# Fitting a helical minibinder to the GST N-terminal domain of S-crystallin 3

The site on the GST N-terminal domain of S-crystallin 3, from Enteroctopus dofleini, posed a problem of mixed chemistry. Its helices present methionines, small alanines and other nonpolar residues alongside a glutamate and an arginine, while a loop adds a tyrosine. A binder has to cover the oily surface without stripping water from polar groups and leaving them unpaired. All structures and binding effects described here were computed, not measured.

Target sequence: PSYTLHYFNHRGRAEICRMLFAAAGVQYNDRRIESSEWNGMRNQMPCNMMPMLELDNRTQIPQSMAMARYLAREFGYHG

Starting minibinder, 77 residues: SRREMVEQFRIINGLAMKRGNIATALQAHRFFRPSLEGDAAARRTIRSSIRQLRRLRREGRASADSLALLAELEAVS

Structure prediction before any mutation:
């Protein structure tokens, strides 16, 4: 599937998901959102939580721990 | 929470080590370090990583990144 990570252009919680993709060697679309852009987007997004992982432009996973667990299973790591 | 940070660390480090992505493993150790202090699960993960890296060194298969990570982990464990 296609992966898009939405977060601000700084380290924050999204860095965890970026490290997961890097660890797996899996390509993803790293959509870094400027703060001014986010303020305009807040009313249009179904979830106010960032970072958000988007799968095949449909499924949205809005919490960093849920993202990490999901990606770990997708990439074959079982703890 | 701290438990979540340690769990995330273990996932990232485990996958990075499995895939041989030592640069990312090093990044993870540095990123999560404050959360790992005093945590038994983190310590076990670190020791497992040390064993794997020592094996690579013995086999002549350790990259410069592998040796740097090993040195860093031995210094803190």
């Amino acid at each position: 599937p296609s992966y898009t990570l939405h977060y601000f252009n700084h380290r924050g919680r999204a860095e965890i998901c970026r490290m997961l993709f890097a660890a797996a060697g899996v390509q993803y679309n790293d959509r870094r959102i400027e703060s001014s852009e986010w303020n305009g987007m807040r009313n249009q997004m179904p979830c106010n939580m960032m970072p958000m992982l988007e799968l095949d432009n449909r499924t949205q996973i809005p919490q960093s721990m849920a993202m990490a667990r999901y990606l770990a299973r997708e990439f074959g790591y079982h703890g | 929470s701290r438990r979540e940070m340690v769990e995330q660390f273990r996932i990232i480090n485990g996958l990075a080590m499995k895939r041989g992505n030592i640069a990312t493993a090093l990044q993870a150790h540095r990123f999560f370090r404050p959360s790992l202090e005093g945590d038994a699960a983190a310590r076990r993960t670190i020791r497992s990583s040390i064993r794997q890296l020592r094996r690579l060194r013995r086999e002549g298969r350790a990259s410069a990144d592998s040796l740097a990570l090993l040195a860093e982990l031995e210094a803190v464990s």

The starting design met the target with its first two helices and the loop between them. A script chose the substitutions, and each variant was built on, and compared with, the best design so far.

## 1. I12W

Ile12, in the binder's first helix, rested against target Met19 and Leu20. With tryptophan in its place, predicted affinity fell sharply, and the starting design was kept. No reliable binding arrangement emerged, so the new contacts are unknown. The indole ring was probably too large for the space that isoleucine filled.

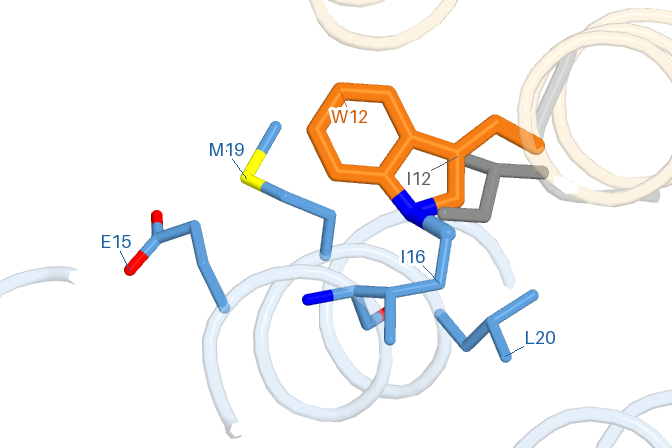
I12W near target Glu15, Ile16, Met19 and Leu20, with the old side chain gray, the new one orange and target residues blue. Each close-up shows one of several predicted models, with close polar atoms joined by dashes; some don't hold up in repeat predictions, and the text doesn't count them.

## 2. F32D

Aspartate replaced the binder's Phe32, a second-helix residue covering target Ile16 and Met19. The modelled interaction became much weaker, and the substitution was dropped. The binder could not be placed with confidence, plausibly because a short, charged side chain both uncovers these nonpolar residues and is costly to bury beside them.

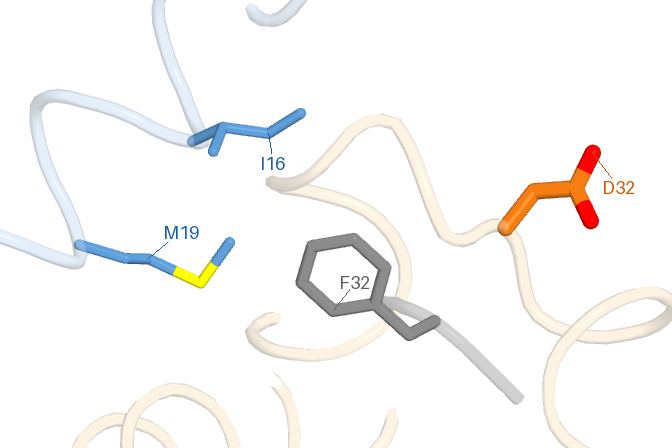
F32D laid onto the earlier design's pose, with target Ile16 and Met19.

## 3. E4W

Near the start of the first helix, binder Glu4 touched target Met65. Changing it to tryptophan raised predicted affinity, making this the best design so far. Trp4 reached target Ile16 and Ala68 as well as Met65, and binder Arg19 gained contact with target Ala24. The broader nonpolar coverage apparently outweighed some losses: binder Glu7 and Gln8 left Met65, and binder Arg10 lost its backbone hydrogen bond to target Tyr77.

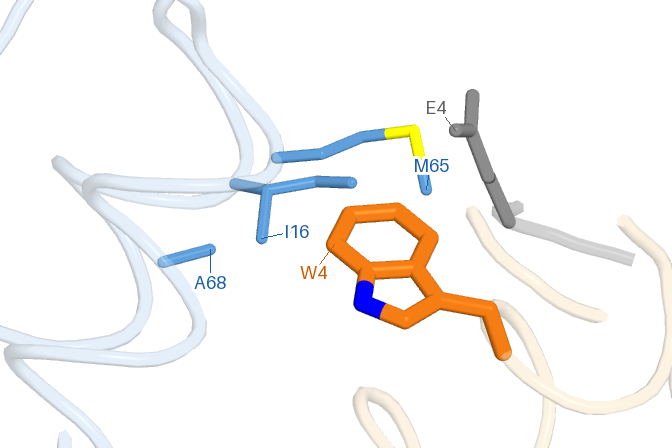
E4W beside target Ile16, Met65 and Ala68.

## 4. W4E+A40P

Binder Trp4, lying across target Ile16, Met65 and Ala68, reverted to glutamate, while Ala40, a third-helix residue with no lasting target contact, became proline. Predicted affinity fell, so neither was retained. Glu4 touched only Met65, although binder Glu7 formed a salt bridge with target Arg69. Losing the ring's coverage is the likely cause, but an effect of the proline cannot be excluded.

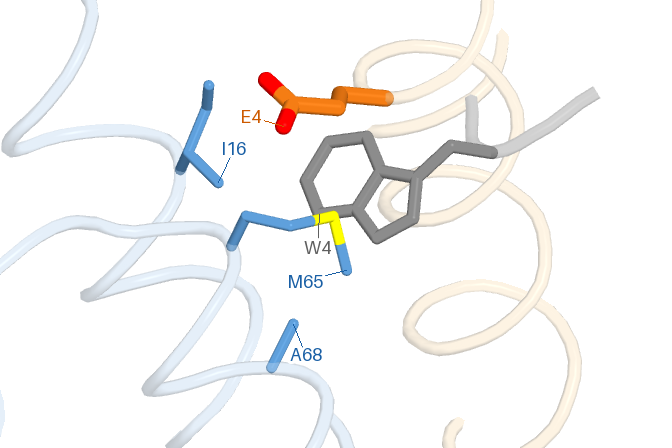
W4E beside target Ile16, Met65 and Ala68.

## 5. I11F+S48A

Phenylalanine replaced binder Ile11, which by then touched target Ala72 and Tyr77, and alanine replaced Ser48, outside the interface in the third helix. The modelled interaction got stronger, and both were carried forward. Phe11 kept the old partners and added target Leu20, Phe75 and Gly76, while binder Trp4 gained target Arg69. The ring probably filled this nonpolar region more completely. Alanine may also have steadied its helix, and the two effects were not separated.

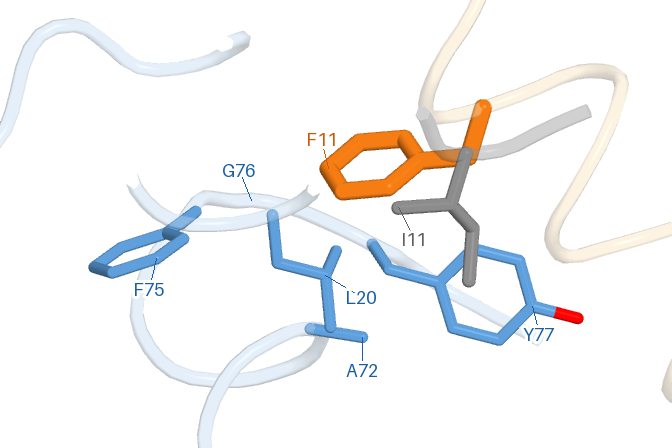
I11F among target Leu20, Ala72, Phe75, Gly76 and Tyr77.

## 6. I12W+A16L

Two residues of the binder's first helix were enlarged: Ile12, against target Met19 and Leu20, and Ala16, against target Ala23. A large fall in predicted affinity ruled the pair out. The complex had no well-defined arrangement. Tryptophan alone had done the same in variant 1, so this result says little about leucine at position 16.

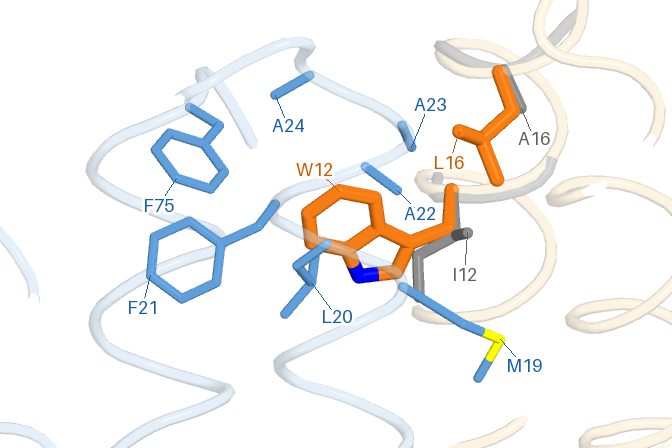
I12W+A16L laid onto the earlier design's pose, with target residues including Met19, Leu20 and Ala23.

## 7. L15V+Q27D

Binder Leu15, which touched target Ala23 and Ala24, became valine. Binder Gln27, which hydrogen-bonded to target Glu15 and leaned on Met19, became aspartate. The modelled interaction weakened greatly, and both were discarded.

The binder shifted, bringing Val15 against target Leu20, Ala72 and Phe75 in addition to its former partners, while Asp27 made no lasting contact. Aspartate cannot donate glutamine's hydrogen bond and may have been repelled by Glu15. Valine, less comfortable in a helix than leucine, could also have contributed despite its wider contacts.

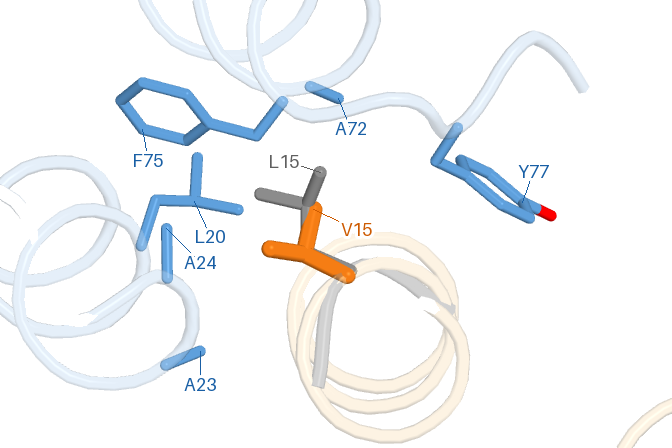
L15V with the old binder laid onto the new pose, near target Leu20, Ala23, Ala24, Ala72 and Phe75.

## 8. W4E+F31Y

Glutamate replaced binder Trp4, then against target Met65, Ala68 and Arg69, and tyrosine replaced binder Phe31, against target Glu15, Ile16 and Met19. Predicted affinity fell steeply, leaving the best design so far unchanged.

The binder sat differently: Glu4 formed a salt bridge with target Arg13, while Tyr31 touched target Arg11, Glu15 and Met19 and hydrogen-bonded to the Gly12 backbone. These new polar links apparently did not compensate for the lost arrangement, though neither substitution can be blamed alone.

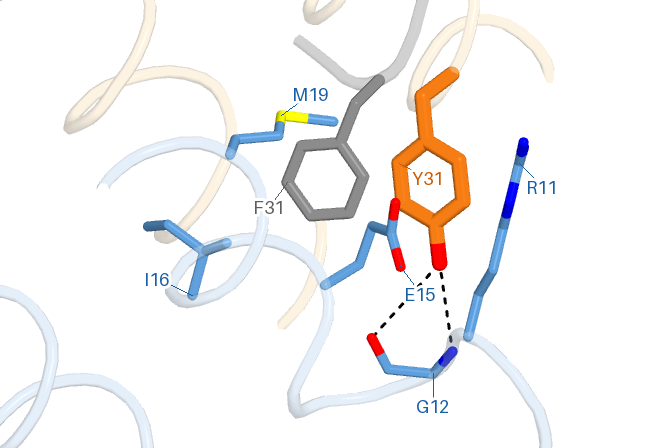
F31Y with target Arg11, Gly12, Glu15, Ile16 and Met19.

## 9. F11Y

This substitution added a hydroxyl to binder Phe11, which lay among target Leu20, Ala72, Phe75, Gly76 and Tyr77. The result was a much weaker modelled interaction, and phenylalanine stayed. Tyr11 hydrogen-bonded to the Phe75 backbone but no longer nestled against Phe75 or Gly76, and binder Glu7 lost its packing against target Tyr77. Dehydrating and accommodating the hydroxyl may have cost more than the new bond returned.

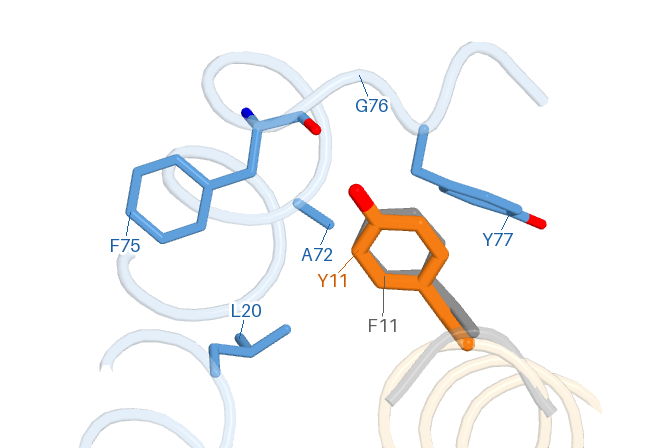
F11Y among target Leu20, Ala72, Phe75, Gly76 and Tyr77.

## 10. W4E+F11I

Two binder residues returned to their starting identities: Trp4, on target Met65, Ala68 and Arg69, and Phe11, spanning target Leu20, Ala72 and Phe75 through Tyr77. Predicted affinity fell, and both rings were kept. Glu4 reached only Met65, and Ile11 only Ala68, Ala72 and Tyr77. Binder Glu7 regained its salt bridge to target Arg69, seemingly too little to offset the lost coverage. Because binder Ala48 remained, the result supports the value of the rings as a pair.

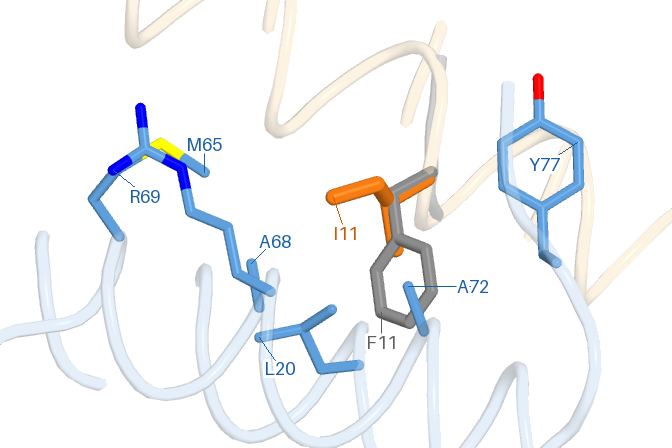
F11I with the old binder laid onto the new pose, near target Leu20, Ala68, Ala72 and Tyr77.

## 11. F31Y+P34F

In the binder's second helix, Phe31, lying on target Glu15, Ile16 and Met19, became tyrosine, and Pro34, which had no persistent target contact, became phenylalanine. Predicted affinity rose, and the variant became the best design so far. Tyr31 kept the same partners and Phe34 acquired none, so the contacts do not explain the gain. Removing a proline may have regularized the helix, but neither substitution was tested alone.

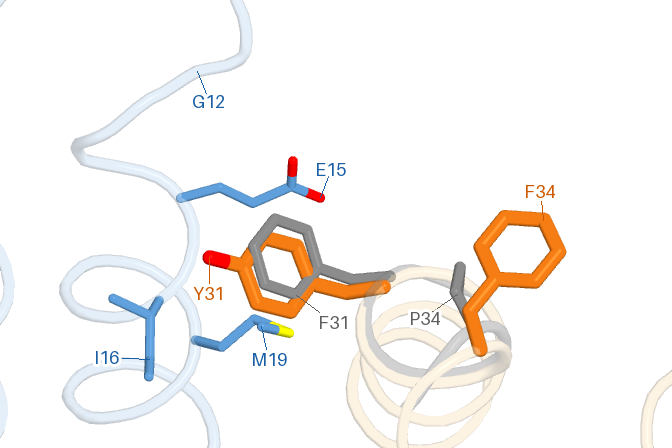
F31Y+P34F with target Gly12, Glu15, Ile16 and Met19.

## 12. R19Y

At the end of the binder's first helix, Arg19 lay against target Ala24 and Gly25. Tyrosine there made the modelled interaction far weaker and was rejected. No dependable placement was found for the binder. A rigid ring may be unable to follow the end of the target helix as a flexible arginine can, and losing the positive charge could also have mattered.

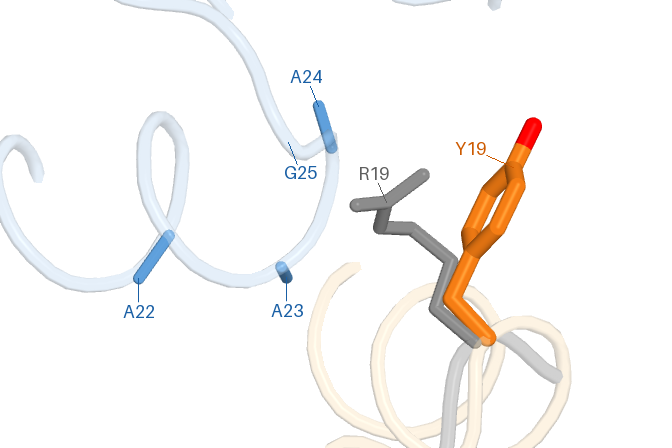
R19Y laid onto the earlier design's pose, with target Ala22, Ala23, Ala24 and Gly25.

## 13. Q27M+F32I

Methionine replaced binder Gln27, which touched target Met19 and hydrogen-bonded to Glu15, and isoleucine replaced binder Phe32, over target Ile16 and Met19. Predicted affinity fell a long way, and neither was adopted. The bound arrangement became uncertain. The pair removed both a hydrogen-bond donor and a broad ring, and either loss could have loosened the second helix's hold.

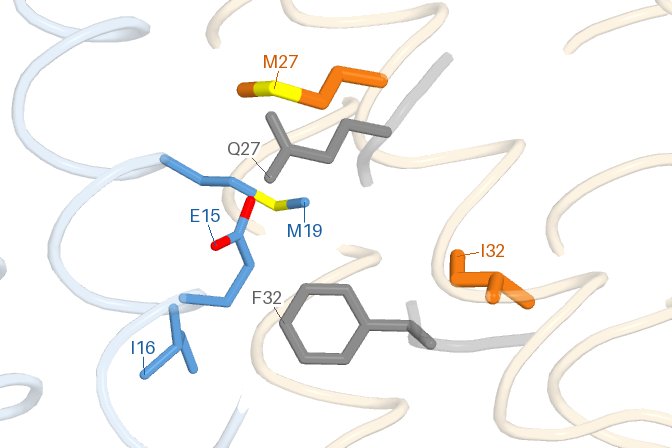
Q27M+F32I beside target Glu15, Ile16 and Met19.

## 14. W4M

Binder Trp4, at this stage touching target Met65, Arg69 and Tyr77, was changed to methionine. The modelled interaction got weaker, so tryptophan remained. Met4 held on to Met65 and Arg69 but missed Tyr77, against which binder Glu7 also stopped packing. Together with the glutamate variants, this suggests that the position benefits from tryptophan's breadth as well as its nonpolar character.

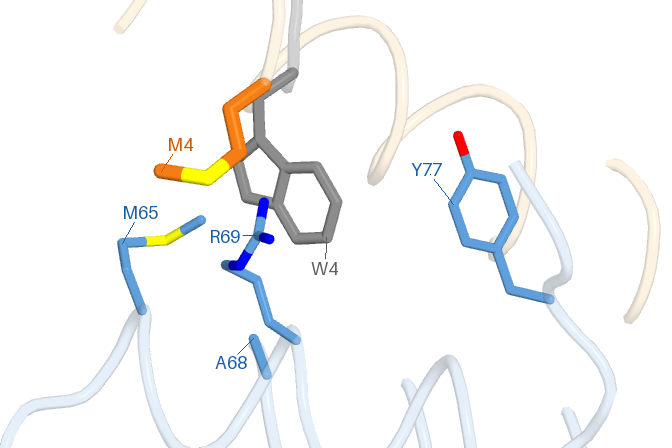
W4M with target Met65, Ala68, Arg69 and Tyr77.

## 15. T24I

Thr24, early in the binder's second helix, touched target Met19, Ala22 and Ala23. When it became isoleucine, predicted affinity fell, and the substitution was set aside. Ile24 kept the alanines but lost Met19, and binder Ala16 came away from target Ala23. The larger side chain may have wedged apart closely fitting surfaces.

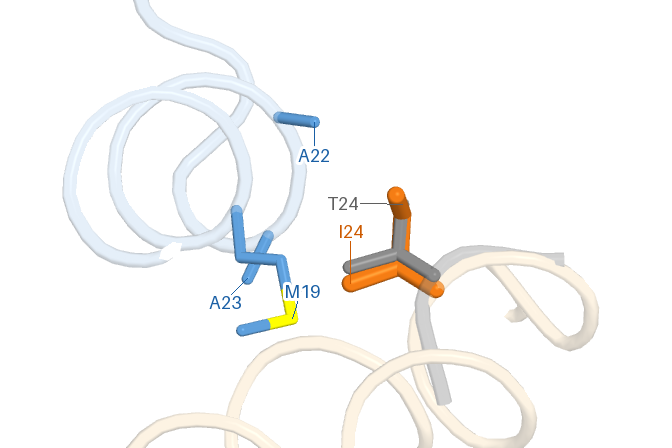
T24I against target Met19, Ala22 and Ala23.

## 16. Q8L+I12W

Leucine replaced binder Gln8, which only grazed target Ile16, Ala72 and Tyr77, and tryptophan replaced binder Ile12, on target Met19 and Leu20. The modelled interaction was far weaker, and the pair was dropped. As in the other Trp12 variants, no trustworthy complex emerged. Crowding at position 12 is the simplest inference, leaving the effect of Leu8 unresolved.

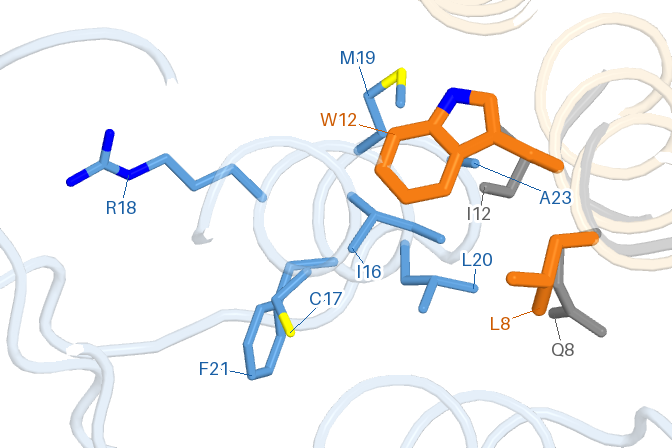
Q8L+I12W laid onto the earlier design's pose, with target residues including Ile16, Met19 and Leu20.

## 17. L15M+R19K

Binder Leu15, against target Ala23 and Ala24, became methionine, and binder Arg19, against target Ala24 and Gly25, became lysine. Predicted affinity was essentially unchanged, and the best design so far stood. Met15 touched both alanines, while Lys19 kept only Ala24. Each substitution preserved the general character of its side chain, which probably explains the tolerance.

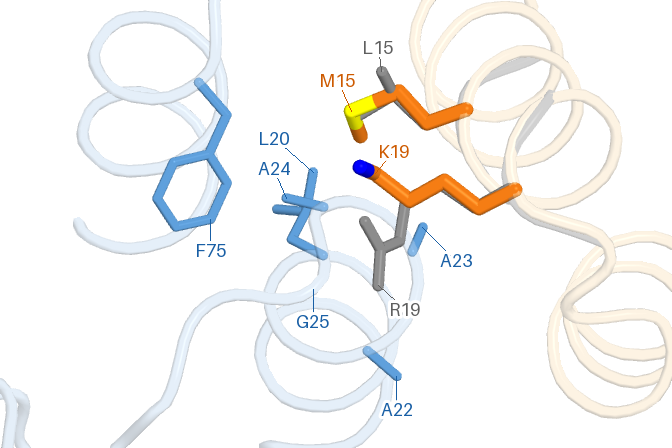
L15M+R19K near target residues including Ala23, Ala24 and Gly25.

## The resulting design and the target's preferences

The best design overall was variant 11, carrying E4W+I11F+F31Y+P34F+S48A. Its predicted affinity was far above that of the start, and its interface was modelled with confidence.

Final sequence: SRRWMVEQFRFINGLAMKRGNIATALQAHRYFRFSLEGDAAARRTIRASIRQLRRLRREGRASADSLALLAELEAVS

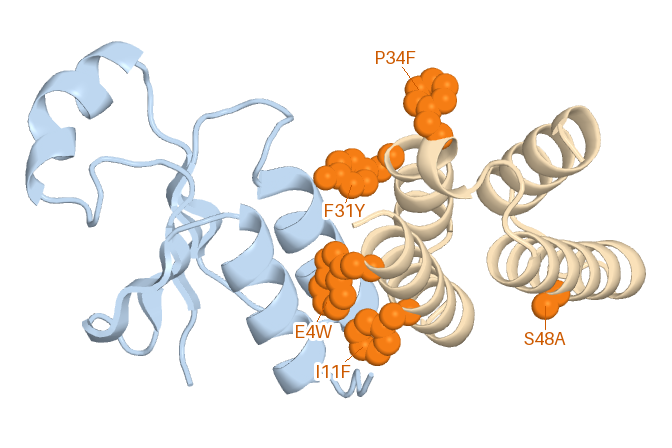
The whole final complex, with the target pale blue, the binder pale orange and side chains that differ from the start as orange spheres.

On the binder's first helix, the predictions favor broad rings at two positions: tryptophan at 4, over target Met65, Arg69 and Tyr77, and phenylalanine at 11, between target Leu20, Ala72 and the stretch from Phe75 to Tyr77. They favor modest side chains where the binder meets target Met19 through Ala23, namely isoleucine at 12 and threonine at 24. Position 15 appears to suit leucine or methionine, and position 19 a flexible, positively charged residue.

On the second helix, they favor glutamine at 27 as a hydrogen-bond partner for target Glu15, although it was only changed in pairs, and aromatic residues at 31 and 32 over target Ile16 and Met19. Binder Tyr31 and Phe34 are best kept together, since their contributions were never separated.

The predictions argue against added bulk at binder positions 12 and 24, tyrosine at 11 or 19, and acidic residues at 4, 32 and probably 27. In these models, a new hydrogen bond or salt bridge did not make up for lost nonpolar fit.